Engineer: What is the target, and where is the binder meant to sit?

Analyst: It is a bacterial isochorismatase hydrolase, possibly one domain of it. The site spans helices, strands and loops, mixing hydrophobic side chains with acidic ones. All structures and binding effects here come from computation rather than measurement.

Engineer: The target sequence is: MLDLDNTALVVIDVQGKLAELMHQKESLFENLARLIQGAQILEMPIILTEQYPKGLGRTIDALSSLMPAVTPVEKITFSCCANPDFSEVLRGLHRKQLLVCGIETHICVYQTTMDLLTAGYEVHIVSDAVSSRSAHNKQLGLERMKSAGAVLTGTEMALFELLHIAQGEKFKQISKLVK

The starting nanobody, our first reference, is: QVQLVESGGGLVQAGGSLRLSCAVSGRTFHLFAMGWFRQAPGKEREFVAGIFSNGDKEYVADSAKGRFTISRDNAKNSVYLQMDSLKPEDTALYYCAAGYNLTRKQLSKESFYQYWGQGTQVTVSS

Here is the predicted structure of the unmutated complex.
Amino acid sequence: MLDLDNTALVVIDVQGKLAELMHQKESLFENLARLIQGAQILEMPIILTEQYPKGLGRTIDALSSLMPAVTPVEKITFSCCANPDFSEVLRGLHRKQLLVCGIETHICVYQTTMDLLTAGYEVHIVSDAVSSRSAHNKQLGLERMKSAGAVLTGTEMALFELLHIAQGEKFKQISKLVK
Amino acid sequence: QVQLVESGGGLVQAGGSLRLSCAVSGRTFHLFAMGWFRQAPGKEREFVAGIFSNGDKEYVADSAKGRFTISRDNAKNSVYLQMDSLKPEDTALYYCAAGYNLTRKQLSKESFYQYWGQGTQVTVSS
């Protein structure tokens, strides 16, 4: 199970017009926002990435407004792990459990997950906070990552797994996000 | 890989000024929030000033407001603490610290910073 002191959130490439083309984009954006806010309530580190933002635009306002002080790691590689800035940040956090979300499930999320698994990380794919332009490609990405040893989870499932106890201020705040 | 080296400390008379520098090695300086902390003899380490990775806003502890200014230079991978109107109470070992993607509330809390320098001594004589 996820241990809050050993977990970080990786938010991959939720940018511009491409984000608007995602399968089930409304629920995707809602779950991404819940996951980001939940991570902040739990004080879990967040790594944000952007693919070629000069061409693809910035992280969508619904998410970037939640993280006003965050500078994204900018990359042109599909795998985040092929970017040396991402690798240095991740290593410096000293976290071995990763919640992974963002787009596209079958490209950047998939290639990053495969590299993370090879590097020995425990990878949890937040399946309702990832997407692709088609349901078919999303399903292919999820199946390949699960077959390689990634764990599939959901936004509510992951947040309550990290919380453990149905009491206290953090519980109240997390419960509000998912209702 | 990420290493922080403070410099610019020394002995100064009350009312004087010092400028501390912190050089940050590695490729990810632009991603870090940076903070200055200090520890006086027999006291716990305390927050002095912090600055976000995007350089948006600085925050200075109440004890240093109006006297200390934090700034950063991403081209030189450096952060600075300009200390004016120094008082004997400012005597301490001053530490530079780096943390990834800190929130406003986290900026003043040492537990959220991943990398720390060795410190540079500031001594203010009366």

Numbering is sequential along each chain. What do L31D in CDR1 and Y100D in CDR3 do?

Analyst: They cause a large predicted loss. Binder L31 originally rests against target T71 and V73, and Y100 against target I47 and V89. The candidate has no reliable pose, plausibly because charges suit these mostly nonpolar surfaces badly.

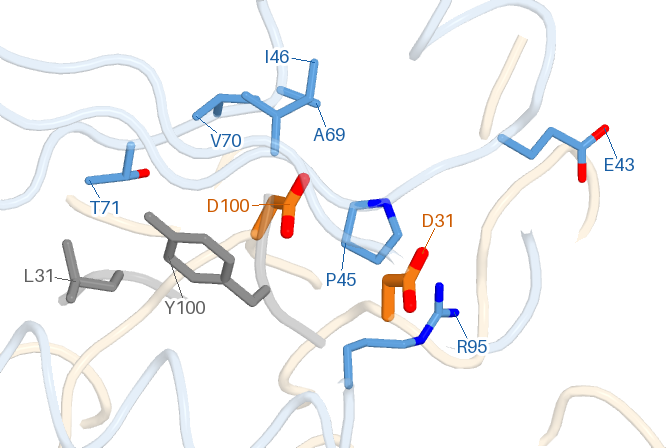
Y100D and L31D near target I46, V70 and T71, with old side chains gray, new ones orange and target residues blue. Each close-up shows one of several predicted models, with close polar atoms joined by dashes; only those that persist from model to model count as bonds in the text.

Engineer: What about L31T, with F112H in CDR3?

Analyst: That is a poorer predicted binder. Threonine only grazes target T71 and V89, giving up leucine's packing, while histidine keeps the contact with target E43 and adds a hydrogen bond. The shorter side chain at 31 may be responsible, but it isn't isolated.

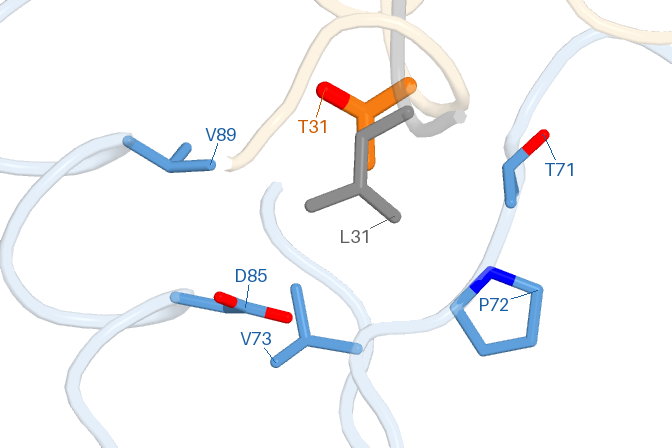
L31T beside target T71, V73 and V89.

Engineer: And Y100L with L102V, both in CDR3?

Analyst: A predicted gain, so this becomes the reference. Leucine 100 keeps target V89 and trades target I47 for L93, remaining on hydrophobic surface. Position 102 skims target A69 either way. New hydrogen bonds elsewhere, to target E43 and E88, may contribute.

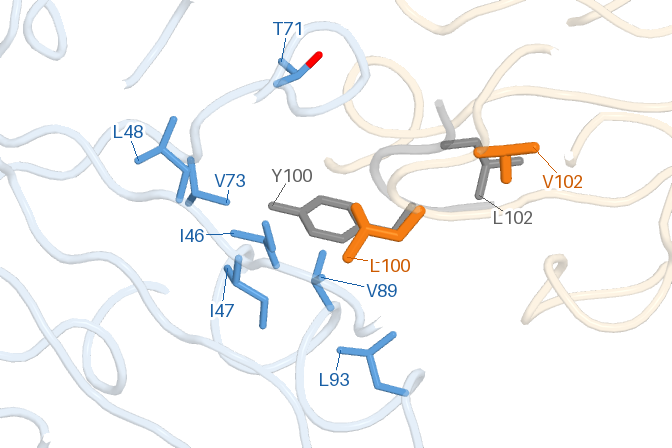
Y100L and L102V with target I47, V89 and L93.

Engineer: How do R27N and T28K in CDR1 fare alongside Q114S in CDR3?

Analyst: The predicted loss is large, with no dependable placement. In the reference, binder R27 forms a salt bridge with target D85, T28 meets target D85 and V89, and Q114 lies against target G92 and L93. Removing the bridge while altering both packing sites may be too disruptive.

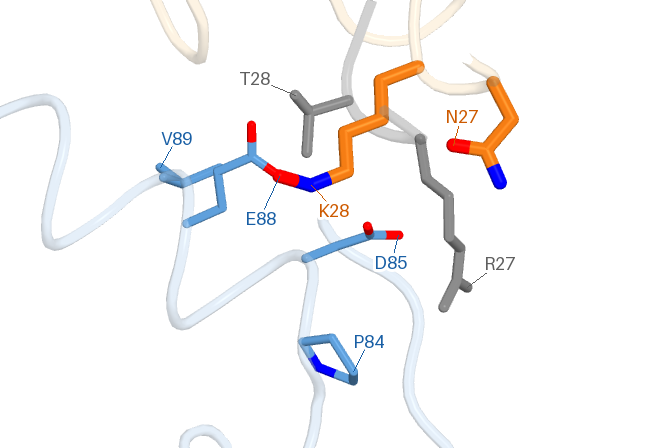
T28K and R27N near target P84, D85, E88 and V89.

Engineer: Suppose we combine T28H, F112Y and, in CDR2, S53H?

Analyst: That makes a far poorer predicted binder, and its pose is uncertain. Binder S53 hydrogen-bonds to target T71 in the reference, where a ring might not fit. The replacements facing target D85, V89 and E43 could also matter.

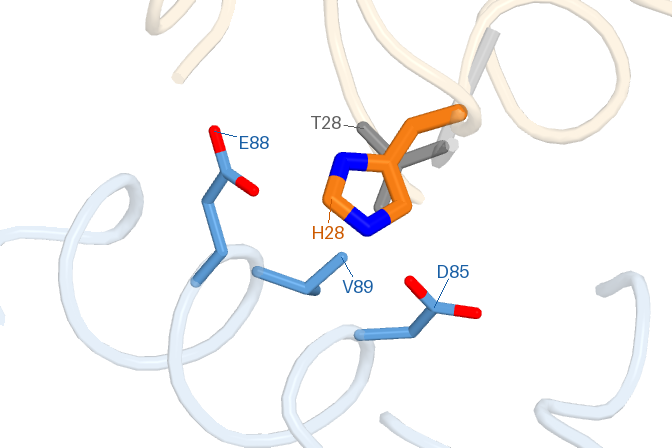
T28H beside target D85, E88 and V89.

Engineer: What happens with T28F, L31F and F32M, all in CDR1?

Analyst: A large predicted loss follows, without a trustworthy pose. The new rings may crowd the surface around target V73, D85 and V89, where smaller side chains fit. Binder F32 only brushes target V89 beforehand.

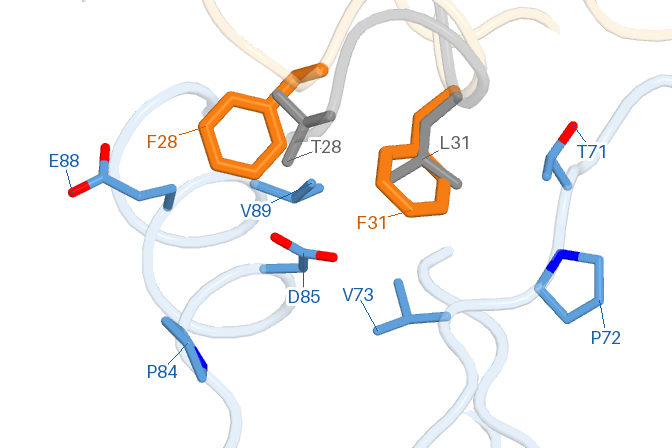
L31F and T28F with target T71, V73, D85 and V89.

Engineer: And T28I, F32L, L100Y and N101I?

Analyst: This candidate is a better predicted binder and the new reference. The restored tyrosine nestles among target I46, I47, V70, V73 and V89 and hydrogen-bonds to the target backbone at L48 and T71, suiting a nonpolar ring with a polar tip. Binder I28 adds target E88 to its contacts, while L32 has no steady partner. Binder I101 gives up asparagine's hydrogen bond to the backbone of target I46. Tyrosine engages more fully than at the start, so its value probably depends on its neighbours.

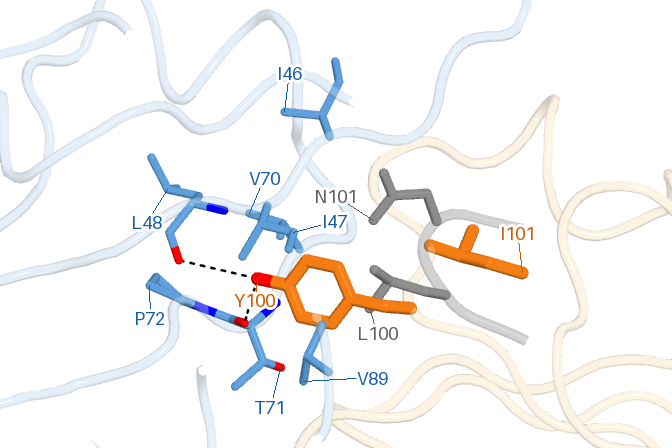
L100Y and N101I among target I46, I47, L48, V70 and T71.

Engineer: What of F52M in CDR2 with Q106W in CDR3?

Analyst: Predicted binding is about level, so the reference stays. Methionine covers target A69 as phenylalanine does, and tryptophan extends a faint contact into packing against target Q40 and E43. Lost hydrogen bonds to target D85 and A69 may offset that.

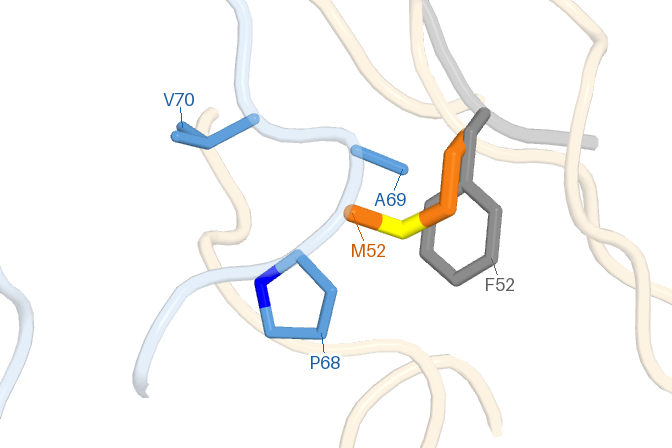
F52M beside target P68, A69 and V70.

Engineer: How about R27K, with Y115L in CDR3?

Analyst: It is a much poorer predicted binder. Lysine keeps the charge but loses arginine's salt bridge to target D85 and its packing against target P84. Leucine leaves target G92, and binder Y100 loses its bond to target L48.

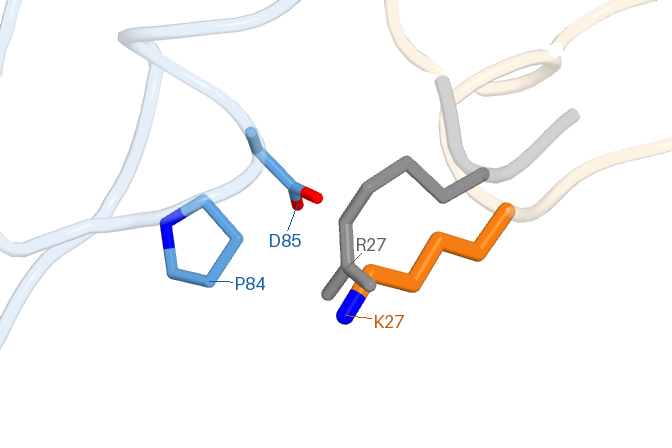
R27K next to target P84 and D85.

Engineer: What do T103N and F112K do in CDR3?

Analyst: They bring a predicted loss. Asparagine hydrogen-bonds to target Q40 and lysine forms a salt bridge with target E43, both replacing packing. These polar contacts may not repay the cost of shedding water, and other contacts with target D85 and L48 disappear.

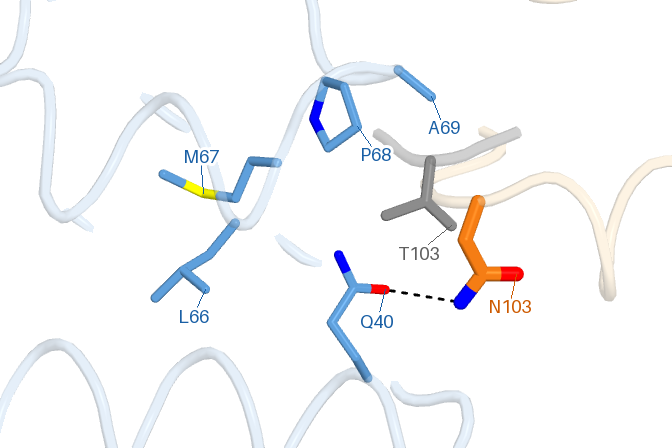
T103N near target Q40, M67 and A69.

Engineer: And R27Y, H30R, V102I and Q114S together?

Analyst: The result is a poorer predicted binder. The salt bridge to target D85 moves along CDR1 from position 27 to 30. Binder I102 still meets target I46, M67 and V70 but lacks valine's backbone hydrogen bond with target A69. Serine bonds to target G92 yet loses target L93. Any of these shifts could contribute.

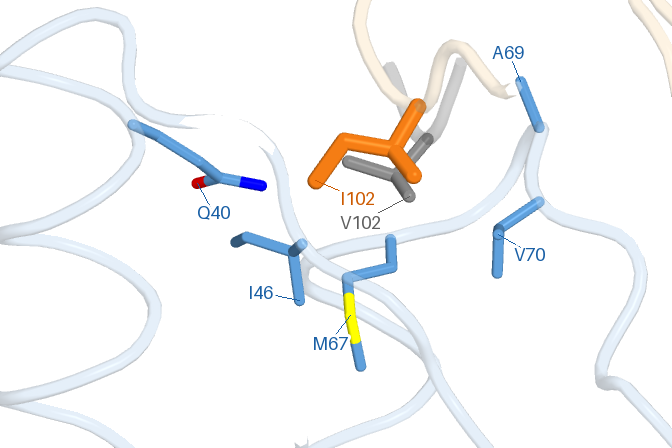
V102I among target I46, M67, A69 and V70.

Engineer: What comes of F52Y, Y100M and Y115H?

Analyst: A predicted loss. Methionine touches target V89 and L93, without tyrosine's broad packing or bonds to the target backbone, which seems the likeliest cause. Position 52 stays on target A69, while histidine hardly reaches target G92.

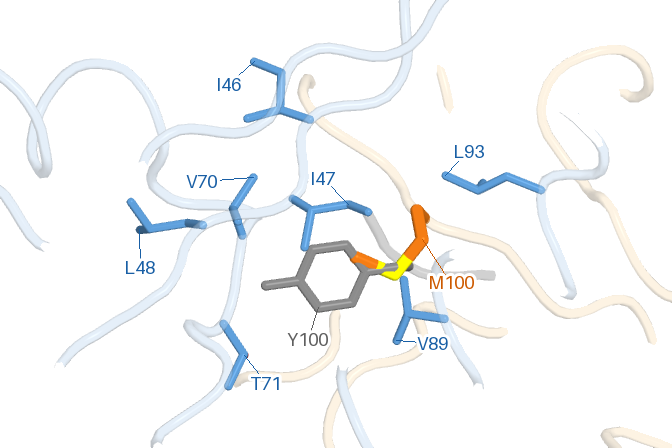
Y100M with target I47, L48, T71, V89 and L93.

Engineer: Consider R27K, H30R, F52K and I101V.

Analyst: Predicted binding is essentially unchanged, and the reference stands. Lysine 27 again loses the salt bridge to target D85, but binder R30 supplies one, perhaps compensating. Lysine 52 retains target A69, and position 101 remains marginal.

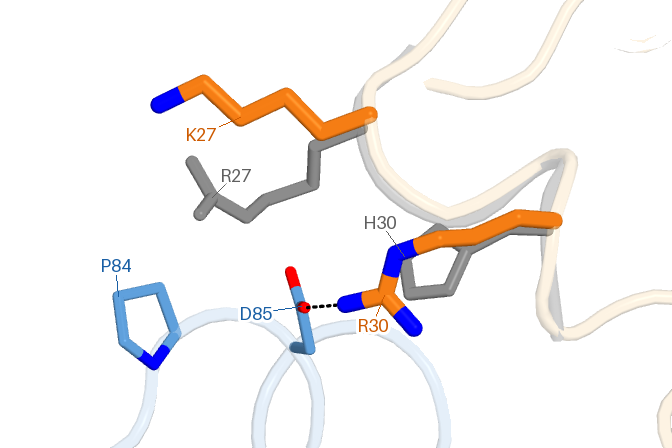
R27K and H30R beside target P84 and D85.

Engineer: What about I28R, L31K, V102I and R104K?

Analyst: That candidate is a far poorer predicted binder and cannot be placed reliably. Long charged chains replace the binder's I28 and L31, probably spoiling their packing against target V89 and V73 despite the acids nearby. The CDR3 replacements, near target A69, may share the blame.

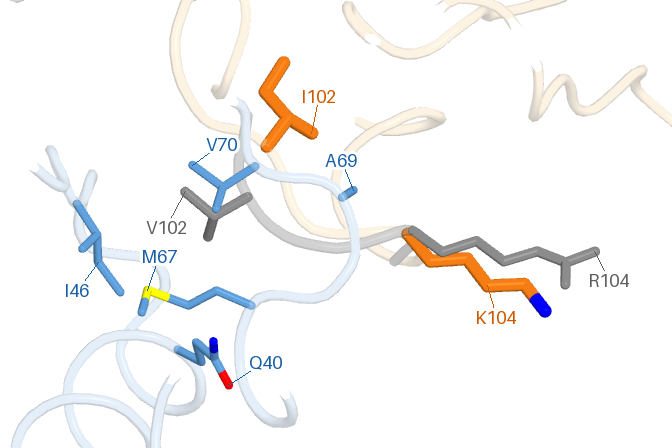
V102I and R104K laid onto the reference pose, near target I46, M67 and A69.

Engineer: And F52M and E58T in CDR2, plus T103N?

Analyst: They give a predicted gain and are carried forward. Asparagine replaces packing against target Q40 with a hydrogen bond, methionine keeps target A69, and position 58 has no steady contact before or after. Binder S53 gains a bond to the backbone of target T71, and binder K57 reaches target A69. F52M and T103N each appear earlier without a gain, so the contacts don't settle the credit.

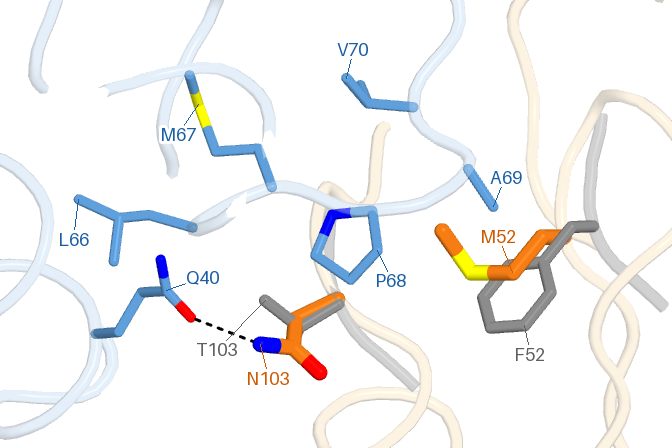
T103N and F52M with target Q40, M67 and A69.

Engineer: How do L31N, K57T, I101Y and Y115I fare?

Analyst: The predicted loss is large, leaving no credible pose. Asparagine removes a hydrophobic partner for target V73, and threonine shortens the side chain facing target A69. Positions 101 and 115 make only glancing contacts in the reference, so their part is unclear.

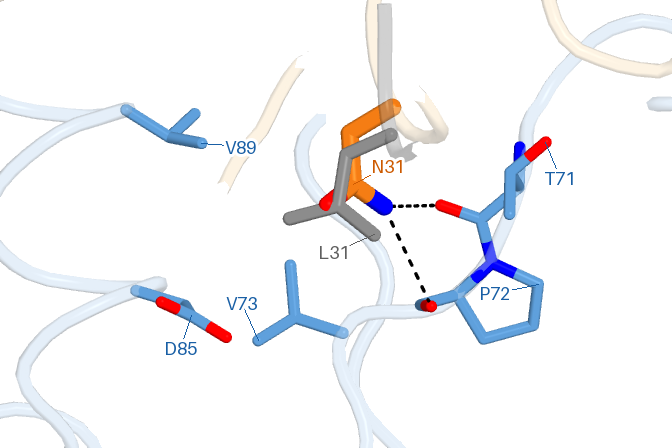
L31N near target T71, V73 and D85.

Engineer: What about S53F with F112L?

Analyst: A much poorer predicted binder, with uncertain placement. Phenylalanine 53 adds bulk and lacks serine's hydroxyl for bonding to target T71, a plausible cause, although leucine also removes the ring lying against target E43.

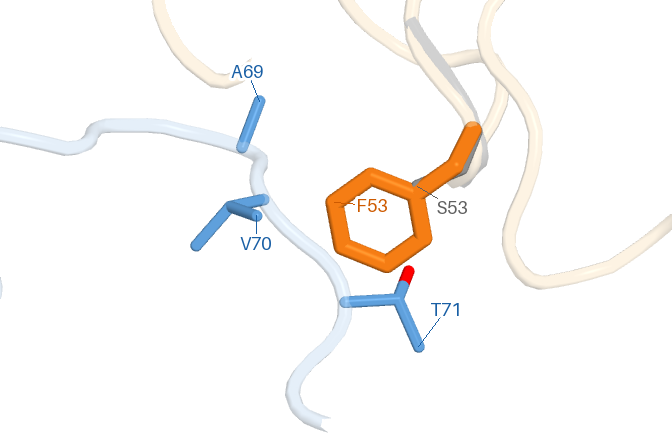
S53F laid onto the reference pose, beside target A69, V70 and T71.

Engineer: Which design is best overall?

Analyst: The one carrying T28I, F32L, F52M, E58T, N101I, L102V and T103N. It is a far better predicted binder than the start, with a confidently modelled interface.

Its sequence is: QVQLVESGGGLVQAGGSLRLSCAVSGRIFHLLAMGWFRQAPGKEREFVAGIMSNGDKTYVADSAKGRFTISRDNAKNSVYLQMDSLKPEDTALYYCAAGYIVNRKQLSKESFYQYWGQGTQVTVSS

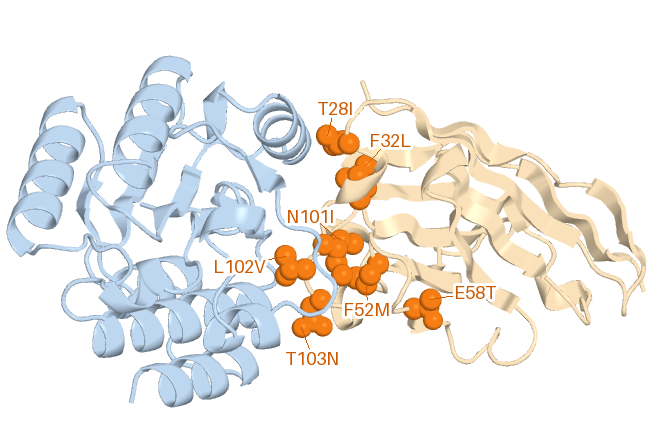
The final complex, with the target pale blue, the binder pale orange and side chains differing from the start as orange spheres.

Engineer: So what does this target want from a binder?

Analyst: In CDR3, the predictions favor tyrosine at 100, given suitable neighbours, to cover target I46, I47, V70 and V89 and bond to the nearby backbone. Binder V102 extends that hydrophobic contact, with N103, F112 and Q114 meeting target Q40, E43 and L93 respectively.

Elsewhere they favor aliphatic side chains at binder 28 and 31, a small hydrogen-bonding serine at 53, and a CDR1 arginine paired with target D85. Binder position 52 appears tolerant. They disfavor charged or aromatic residues at 28 and 31, polar ones at 31, rings at 53 and an acid at 100, though each preference is inferred from replacements made in combination.